Engineer: The target is the ferredoxin subunit of a bacterial 3-phenylpropionate/cinnamic acid dioxygenase: METKLIRVCSVSDVSPGSGKAFLIGSYKLAVYNVQGEFYASADTCSHAEESLAEGWLEGTNIECPRHGAQFCLKTGEAKTLPATEPIEVFETEVRDGDLYVKLPAKYL

The starting design is a 91-residue minibinder: SKKRRKRLEKEHEELVEEYESYEDFVEEIKDSDDADLQELVAKYSKLKSKIRMIEETEDVDEMEHQVAILRSRMKRFKKFYKKVVKKLENQ

Here is the predicted structure of the unmutated complex.
Amino acid sequence: METKLIRVCSVSDVSPGSGKAFLIGSYKLAVYNVQGEFYASADTCSHAEESLAEGWLEGTNIECPRHGAQFCLKTGEAKTLPATEPIEVFETEVRDGDLYVKLPAKYL
Amino acid sequence: SKKRRKRLEKEHEELVEEYESYEDFVEEIKDSDDADLQELVAKYSKLKSKIRMIEETEDVDEMEHQVAILRSRMKRFKKFYKKVVKKLENQ
């Protein structure tokens, strides 16, 4: 799979305990600040049409806003019902205060 | 049922009262540079969003599900709040 490292935002754009959604090409990306460590995933919950960036961040797990489905941000694994399918997760890199995310080239 | 909905509305009202009890503290800390306090502010915002979602919910089964989520998040928020406050008291 061909991937590209894309600058998404400044690390200061996402405060600790928060998530933020971005539109990269036509792909909806969510990023999260977990105590200074940054994670990235698909923004659309695999269970329902909800923004995961707007969910409840608990450690490295994100809970869907409406139905409380939990996903692991390290692996994309669906941890609790009603979600049964994983979400896409992506490698992140911080360079000089900017957050980069490794995305499949086809999303660009 | 009407009985079930009234019970859920009462529980929701009690959770809202608990939520509101943190309002002055959260206002005081909202511009802090401390990561733990910033996380408290972020979590508080998500509690508010859930409270509003419940107020717009008409289906009793859905309301029961949403109230259960709010109850769980409030409990976790309270636990985190106590941990952060205790840490600040020890500084």

How does it sit?

Analyst: These structures and outcomes are all computed, so real binding may differ. The binder's second helix runs from the target's Pro16 and Gln35 across Trp56, with Lys43 and Lys46 pairing with the target's Glu58 and Glu54. On the third helix, Arg73 and Arg76 meet the target's Trp56 and Glu63, while Glu62 pairs with the target's Arg66.

Engineer: What does A35L/S49D/K50H do?

Analyst: Computed binding is about unchanged. Leu35 extends alanine's contact with the target's Pro16 to Gln35, but His50 loses lysine's hydrogen bond to the target's Pro65 backbone. Position 49 stays clear of the target. The starting design remains the current lead.

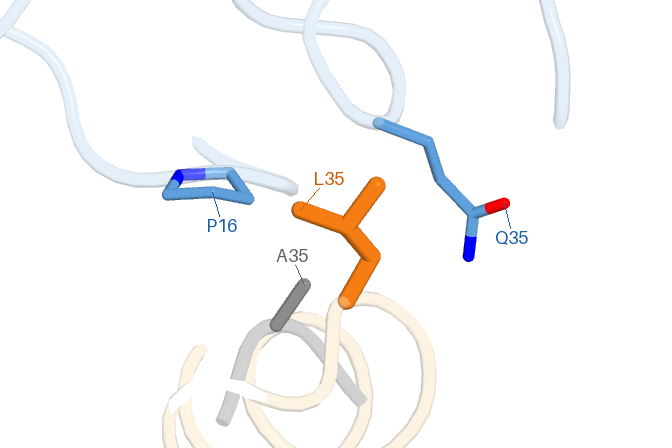
A35L by the target's Pro16 and Gln35, with the old side chain gray, the new orange and target residues blue. The close-ups each come from a single predicted structure, whose polar contacts are dashed; the description keeps to bonds found in a majority of the models.

Engineer: And A35T/D36S/E39R/K46R?

Analyst: It is predicted to bind much more weakly. Arg46 adds backbone hydrogen bonds around the target's Glu54, but Arg39 gives up glutamate's hydrogen bond to the target's Gln35, and the binder's Arg76 loses the target's Glu58. Extra bonds in one place need not improve the whole interface.

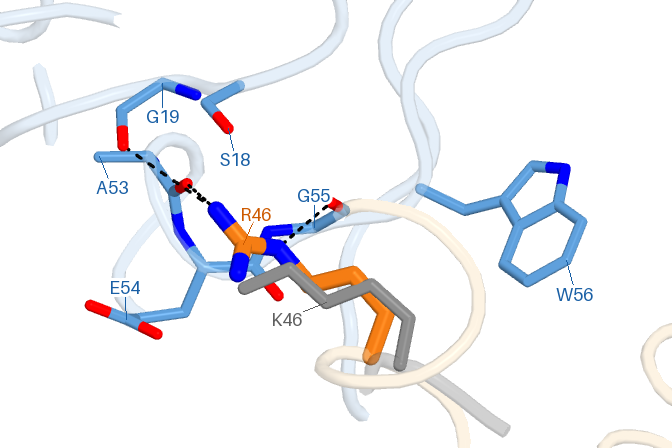
K46R among the target's Gly19, Ala53, Glu54, Gly55 and Trp56.

Engineer: What about D36Y/Q38V/L47W/H65A?

Analyst: Computed binding falls sharply, and the mutant cannot be placed reliably. In the current lead, Gln38, Leu47 and His65 meet the target's Pro16, Trp56 and His67, respectively. A bulky tryptophan at 47 might crowd that site, but the cause is uncertain.

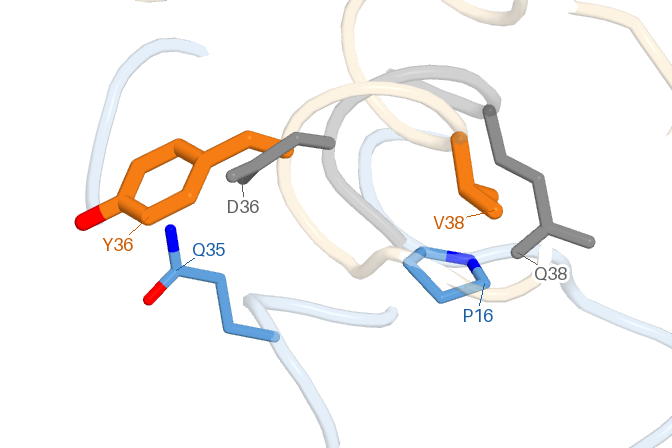
Q38V and D36Y near the target's Pro16 and Gln35.

Engineer: How does E28A/A35L/K50H/Q66L fare?

Analyst: It is predicted to bind more tightly and becomes the current lead. Leu35 again reaches the target's Gln35, His50 only grazes the target's Pro65, and Ala28 lies off the interface. Leu66 trades a backbone hydrogen bond for packing against the target's Arg66, whose side chain has a nonpolar stem. A35L and K50H gave no gain alongside S49D, which hints at Q66L without isolating it.

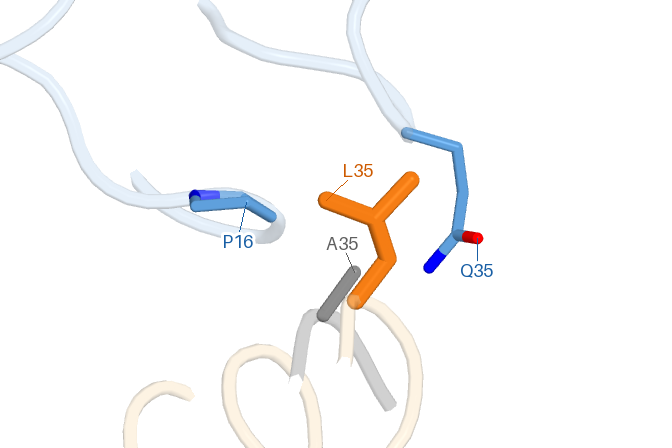
A35L beside the target's Pro16 and Gln35.

Engineer: What happens with L35N/L66W/I69E?

Analyst: Computed binding drops steeply. Asn35 loses most of leucine's contact, though Trp66 spans the target's Pro65 and Arg66. Glu69 replaces packing against the target's His67 with a negative charge near the target's Glu63, a likely repulsion.

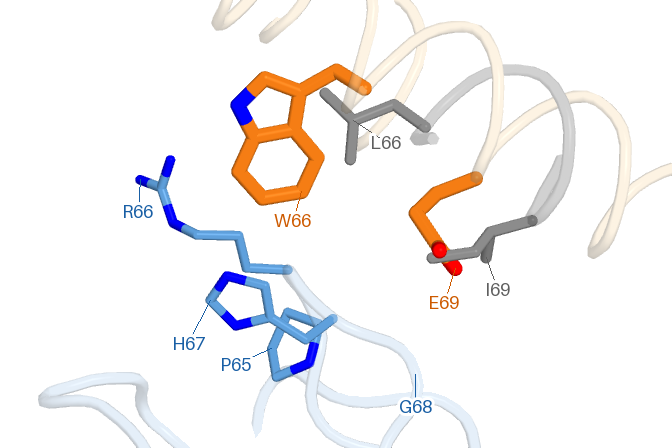
L66W and I69E along the target's Pro65, Arg66, His67 and Gly68.

Engineer: And E39L/E62R/R73Q/F77K?

Analyst: Predicted binding is far weaker, with no trustworthy placement. The changes remove the binder charges that pair with the target's Arg66 and Glu63, and Arg62 could repel that target arginine. Leu39's side chain also cannot hydrogen-bond to the target's Gln35.

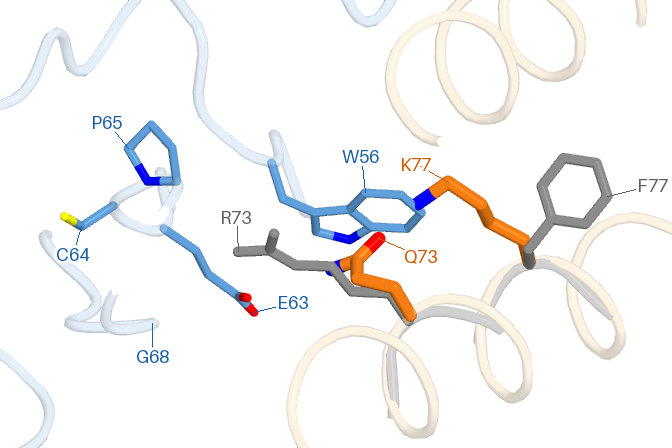
R73Q and F77K, laid onto the earlier design's pose, near the target's Trp56 and Glu63.

Engineer: What comes of A42T/K46Y/R73F?

Analyst: This mutant is predicted to bind much more weakly. Thr42 shifts from the target's Gly17 to Ser18. Tyr46 and Phe73 forfeit salt bridges to the target's Glu54 and Glu63, and Phe73 loses arginine's backbone hydrogen bonds. It still touches the target's Trp56, but rings seem poor substitutes for positive charges here.

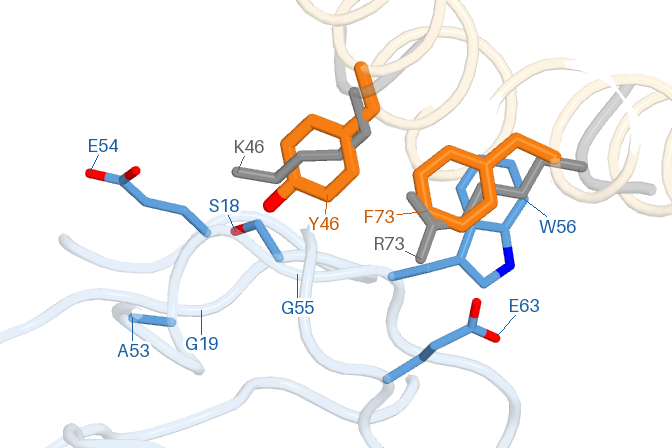
K46Y and R73F around the target's Glu54, Gly55, Trp56 and Glu63.

Engineer: How about K43R/L47T/R76K?

Analyst: Computed binding goes down a long way, although the charges are preserved. Arg43 loses the salt bridge to the target's Glu58, and the smaller Thr47 hardly reaches the target's Trp56. Lys76 holds the target's Glu58 but not Glu63, perhaps because spanning them takes arginine's broad, forked tip.

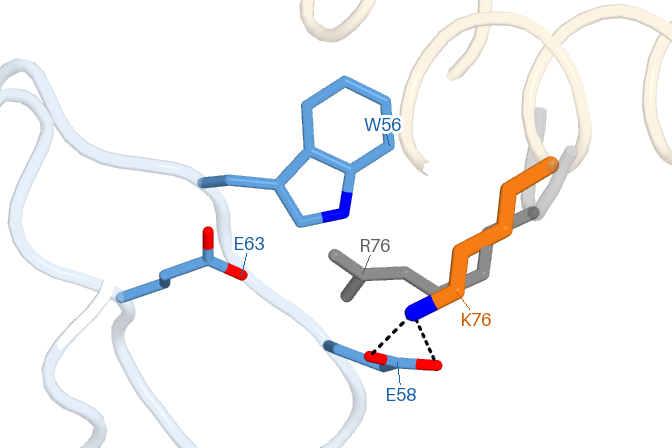
R76K by the target's Trp56, Glu58 and Glu63.

Engineer: What does L35M/E39P/L66I/R76H do?

Analyst: It is predicted to bind far more weakly. Met35 keeps leucine's contacts, but Ile66 slips back from the target's Arg66, and His76 loses the salt bridges to the target's Glu58 and Glu63. Pro39 drops the hydrogen bond to the target's Gln35 and may strain its helix.

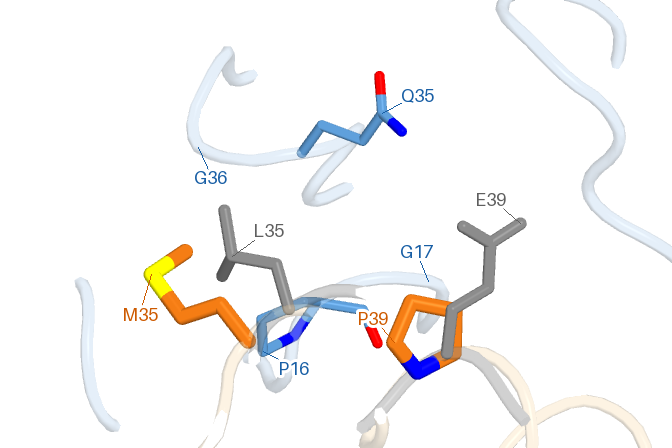
L35M and E39P near the target's Pro16, Gly17 and Gln35.

Engineer: And Q38L/E39H/K43M/R76V?

Analyst: Computed binding falls heavily. Leu38 still meets the target's Pro16, while His39 leaves the target's Gln35 for Gly17. Met43 and Val76 rest against the target's Trp56 but cannot form salt bridges, probably leaving its neighboring glutamates poorly matched.

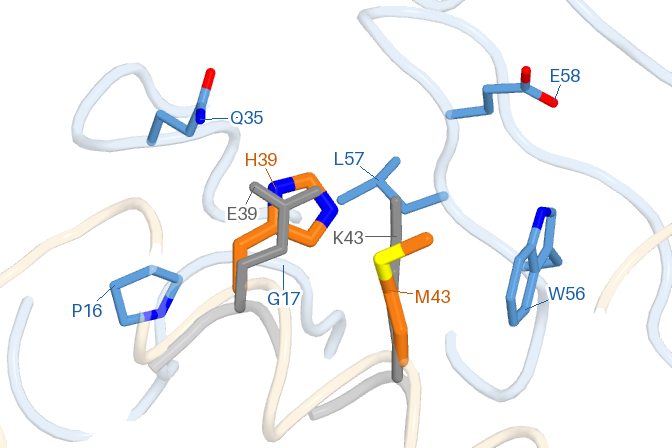
E39H and K43M with the target's Gly17, Gln35, Trp56 and Glu58.

Engineer: What about D36N/L47I/L66A/R76Y?

Analyst: Predicted binding is much weaker. Asn36 and Ile47 keep similar contacts, but Ala66 no longer reaches the target's Arg66, which also loses the binder's Glu62. Tyr76 lies against the target's Trp56 and Glu58 without arginine's salt bridges, again suggesting that packing cannot replace them.

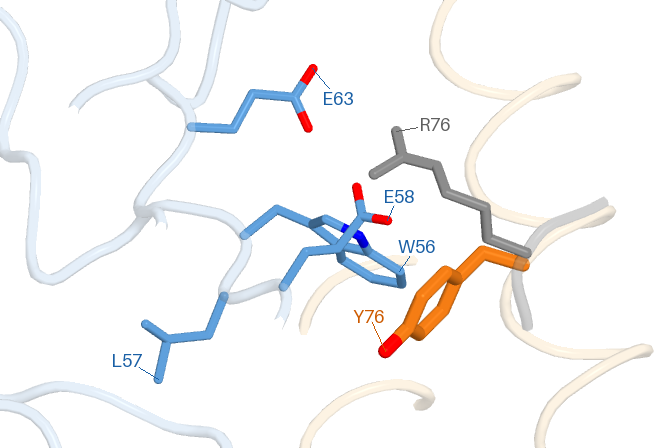
R76Y beside the target's Trp56, Glu58 and Glu63.

Engineer: How does I54P/I69L/K75E fare?

Analyst: Computed binding holds about level, so the current lead stays. Leu69 touches the target's Gly68, where isoleucine touched His67, and positions 54 and 75 are off the interface. Elsewhere, new backbone hydrogen bonds may offset the binder's Arg76 losing the target's Glu58.

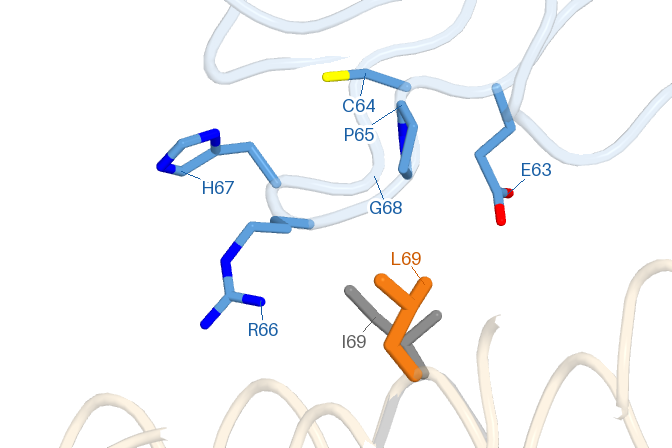
I69L near the target's Glu63, His67 and Gly68.

Engineer: And E39D/K43Q/F77N?

Analyst: It is predicted to bind more weakly. Asp39 keeps the hydrogen bond to the target's Gln35, and position 77 still only brushes the target's Trp56. Neutral Gln43 loses the salt bridge to the target's Glu58, and the binder's Leu35 leaves the target's Pro16. Either loss could contribute.

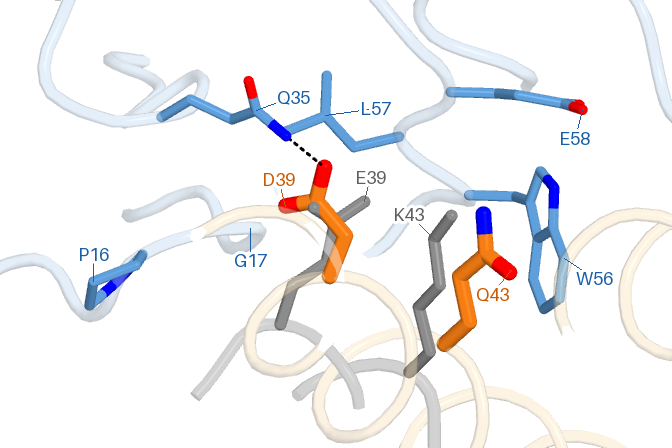
E39D and K43Q with the target's Pro16, Gln35, Trp56 and Glu58.

Engineer: What happens with K3R/Y44H/I69L?

Analyst: Computed binding goes up, making this the current lead. Leu69 again moves from the target's His67 to Gly68, while Arg3 and His44 make no lasting target contact. I69L brought no gain with its earlier partners, so the contacts leave this improvement unexplained.

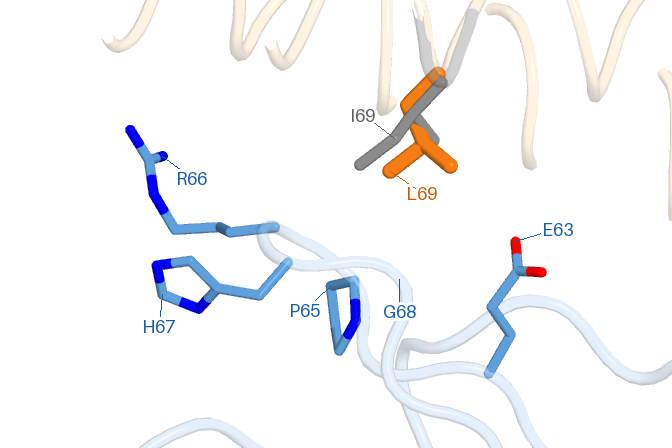
I69L by the target's Arg66, His67 and Gly68.

Engineer: How about K43N/K46F/L69I/F77Y?

Analyst: It is predicted to bind much more weakly. Asn43 and Tyr77 touch the target's Trp56, and Ile69 returns to the target's His67. Phe46 loses lysine's packing and backbone hydrogen bond at the target's Glu54. Removing the lysines probably also weakens attraction to this acidic surface.

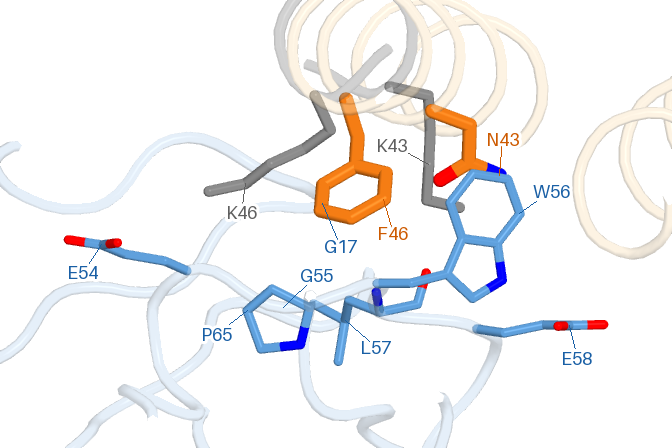
K46F and K43N around the target's Glu54, Gly55, Trp56 and Glu58.

Engineer: What does H65N/A68M/K75E do?

Analyst: Predicted binding stays much the same, and the current lead stands. Asn65 loses histidine's hydrogen bonds to the backbone of the target's Arg66 and His67, so those appear dispensable. Met68 and Glu75 stay off the interface.

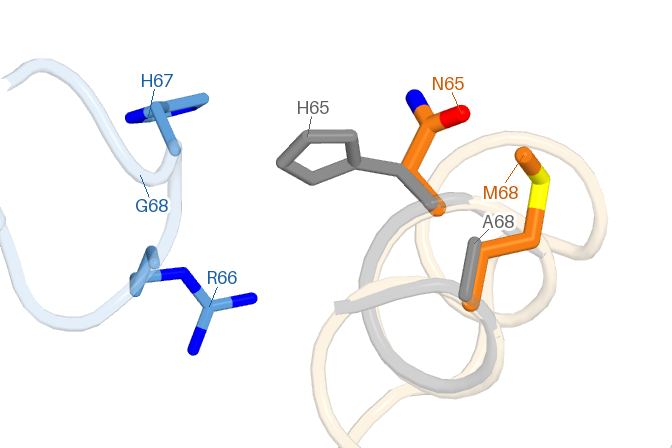
H65N and A68M near the target's Arg66, His67 and Gly68.

Engineer: And E39R/M53F/E62Y?

Analyst: Computed binding goes down sharply. Phe53 adds contact with the target's Pro65, but Tyr62 loses the salt bridge to the target's Arg66. Arg39 touches the target's Gln35 without glutamate's hydrogen bond. The added packing apparently cannot repay those losses.

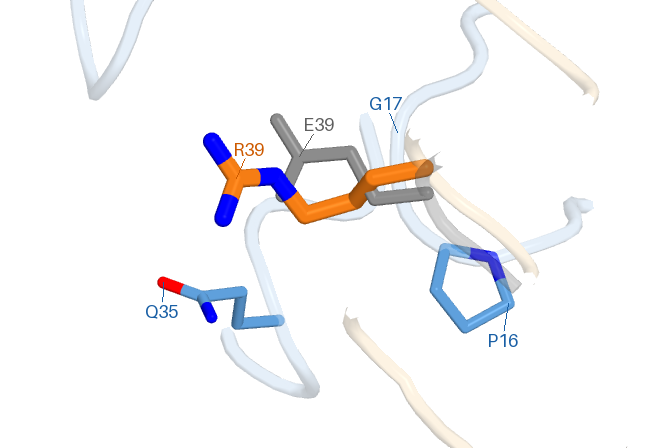
E39R by the target's Pro16, Gly17 and Gln35.

Engineer: What comes of Q38E/K46R/E62D/R73Q?

Analyst: This mutant is predicted to bind more weakly. Glu38 stays against the target's Pro16, and Arg46 gains a salt bridge to the target's Glu54. Asp62, however, seems too short to reach the target's Arg66. Gln73 hydrogen-bonds to the target's Glu63 but lacks arginine's charge and backbone bonds.

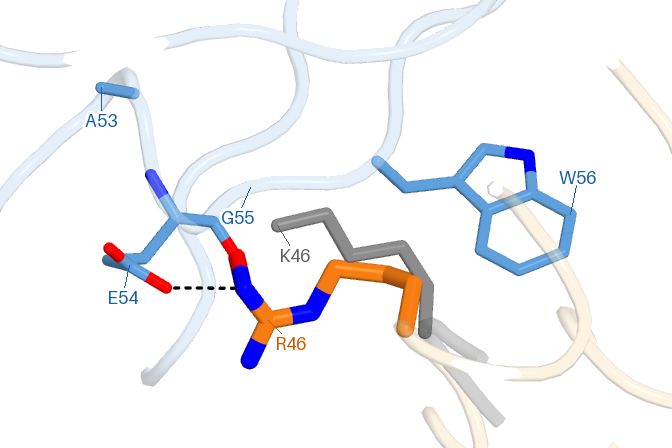
K46R with the target's Ala53, Glu54, Gly55 and Trp56.

Engineer: Which design is best overall?

Analyst: The one carrying K3R/E28A/A35L/Y44H/K50H/Q66L/I69L, which is predicted to bind more tightly than the start, with a confidently modelled interface: SKRRRKRLEKEHEELVEEYESYEDFVEAIKDSDDLDLQELVAKHSKLKSHIRMIEETEDVDEMEHLVALLRSRMKRFKKFYKKVVKKLENQ

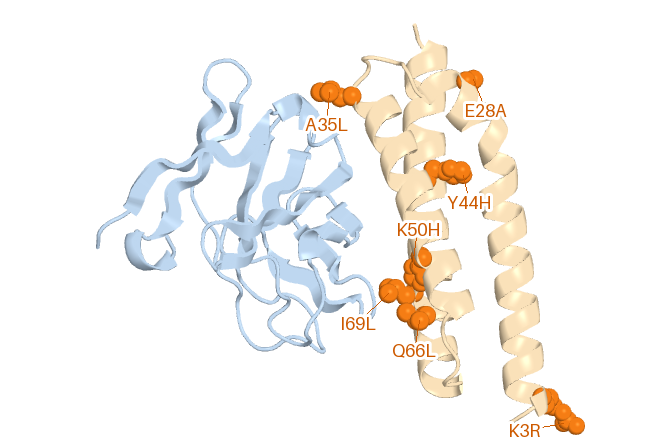
The final complex, with the target pale blue, the binder pale orange and side chains that differ from the start as orange spheres.

Engineer: So what does this target want from a binder?

Analyst: The predictions favor positive side chains around its Trp56 and the nearby glutamates. Binder Arg73 pairs with the target's Glu63 and bonds to its Cys64 and Pro65 backbone, Arg76 spans its Glu58 and Glu63, and Lys43, Lys46 and Leu47 cover its Trp56. The target's Arg66 suits a glutamate at binder position 62, with Met53 and Leu66 alongside. At the other end, Leu35 and Glu39 suit the target's Pro16 and Gln35, while Leu69 fits by its Gly68.

The predictions disfavor negative charge at binder position 69, losing the acid at 39, shortening or reversing the one at 62, and replacing those lysines and arginines, even with each other. Every mutant combines several changes, so these preferences are inferred from patterns.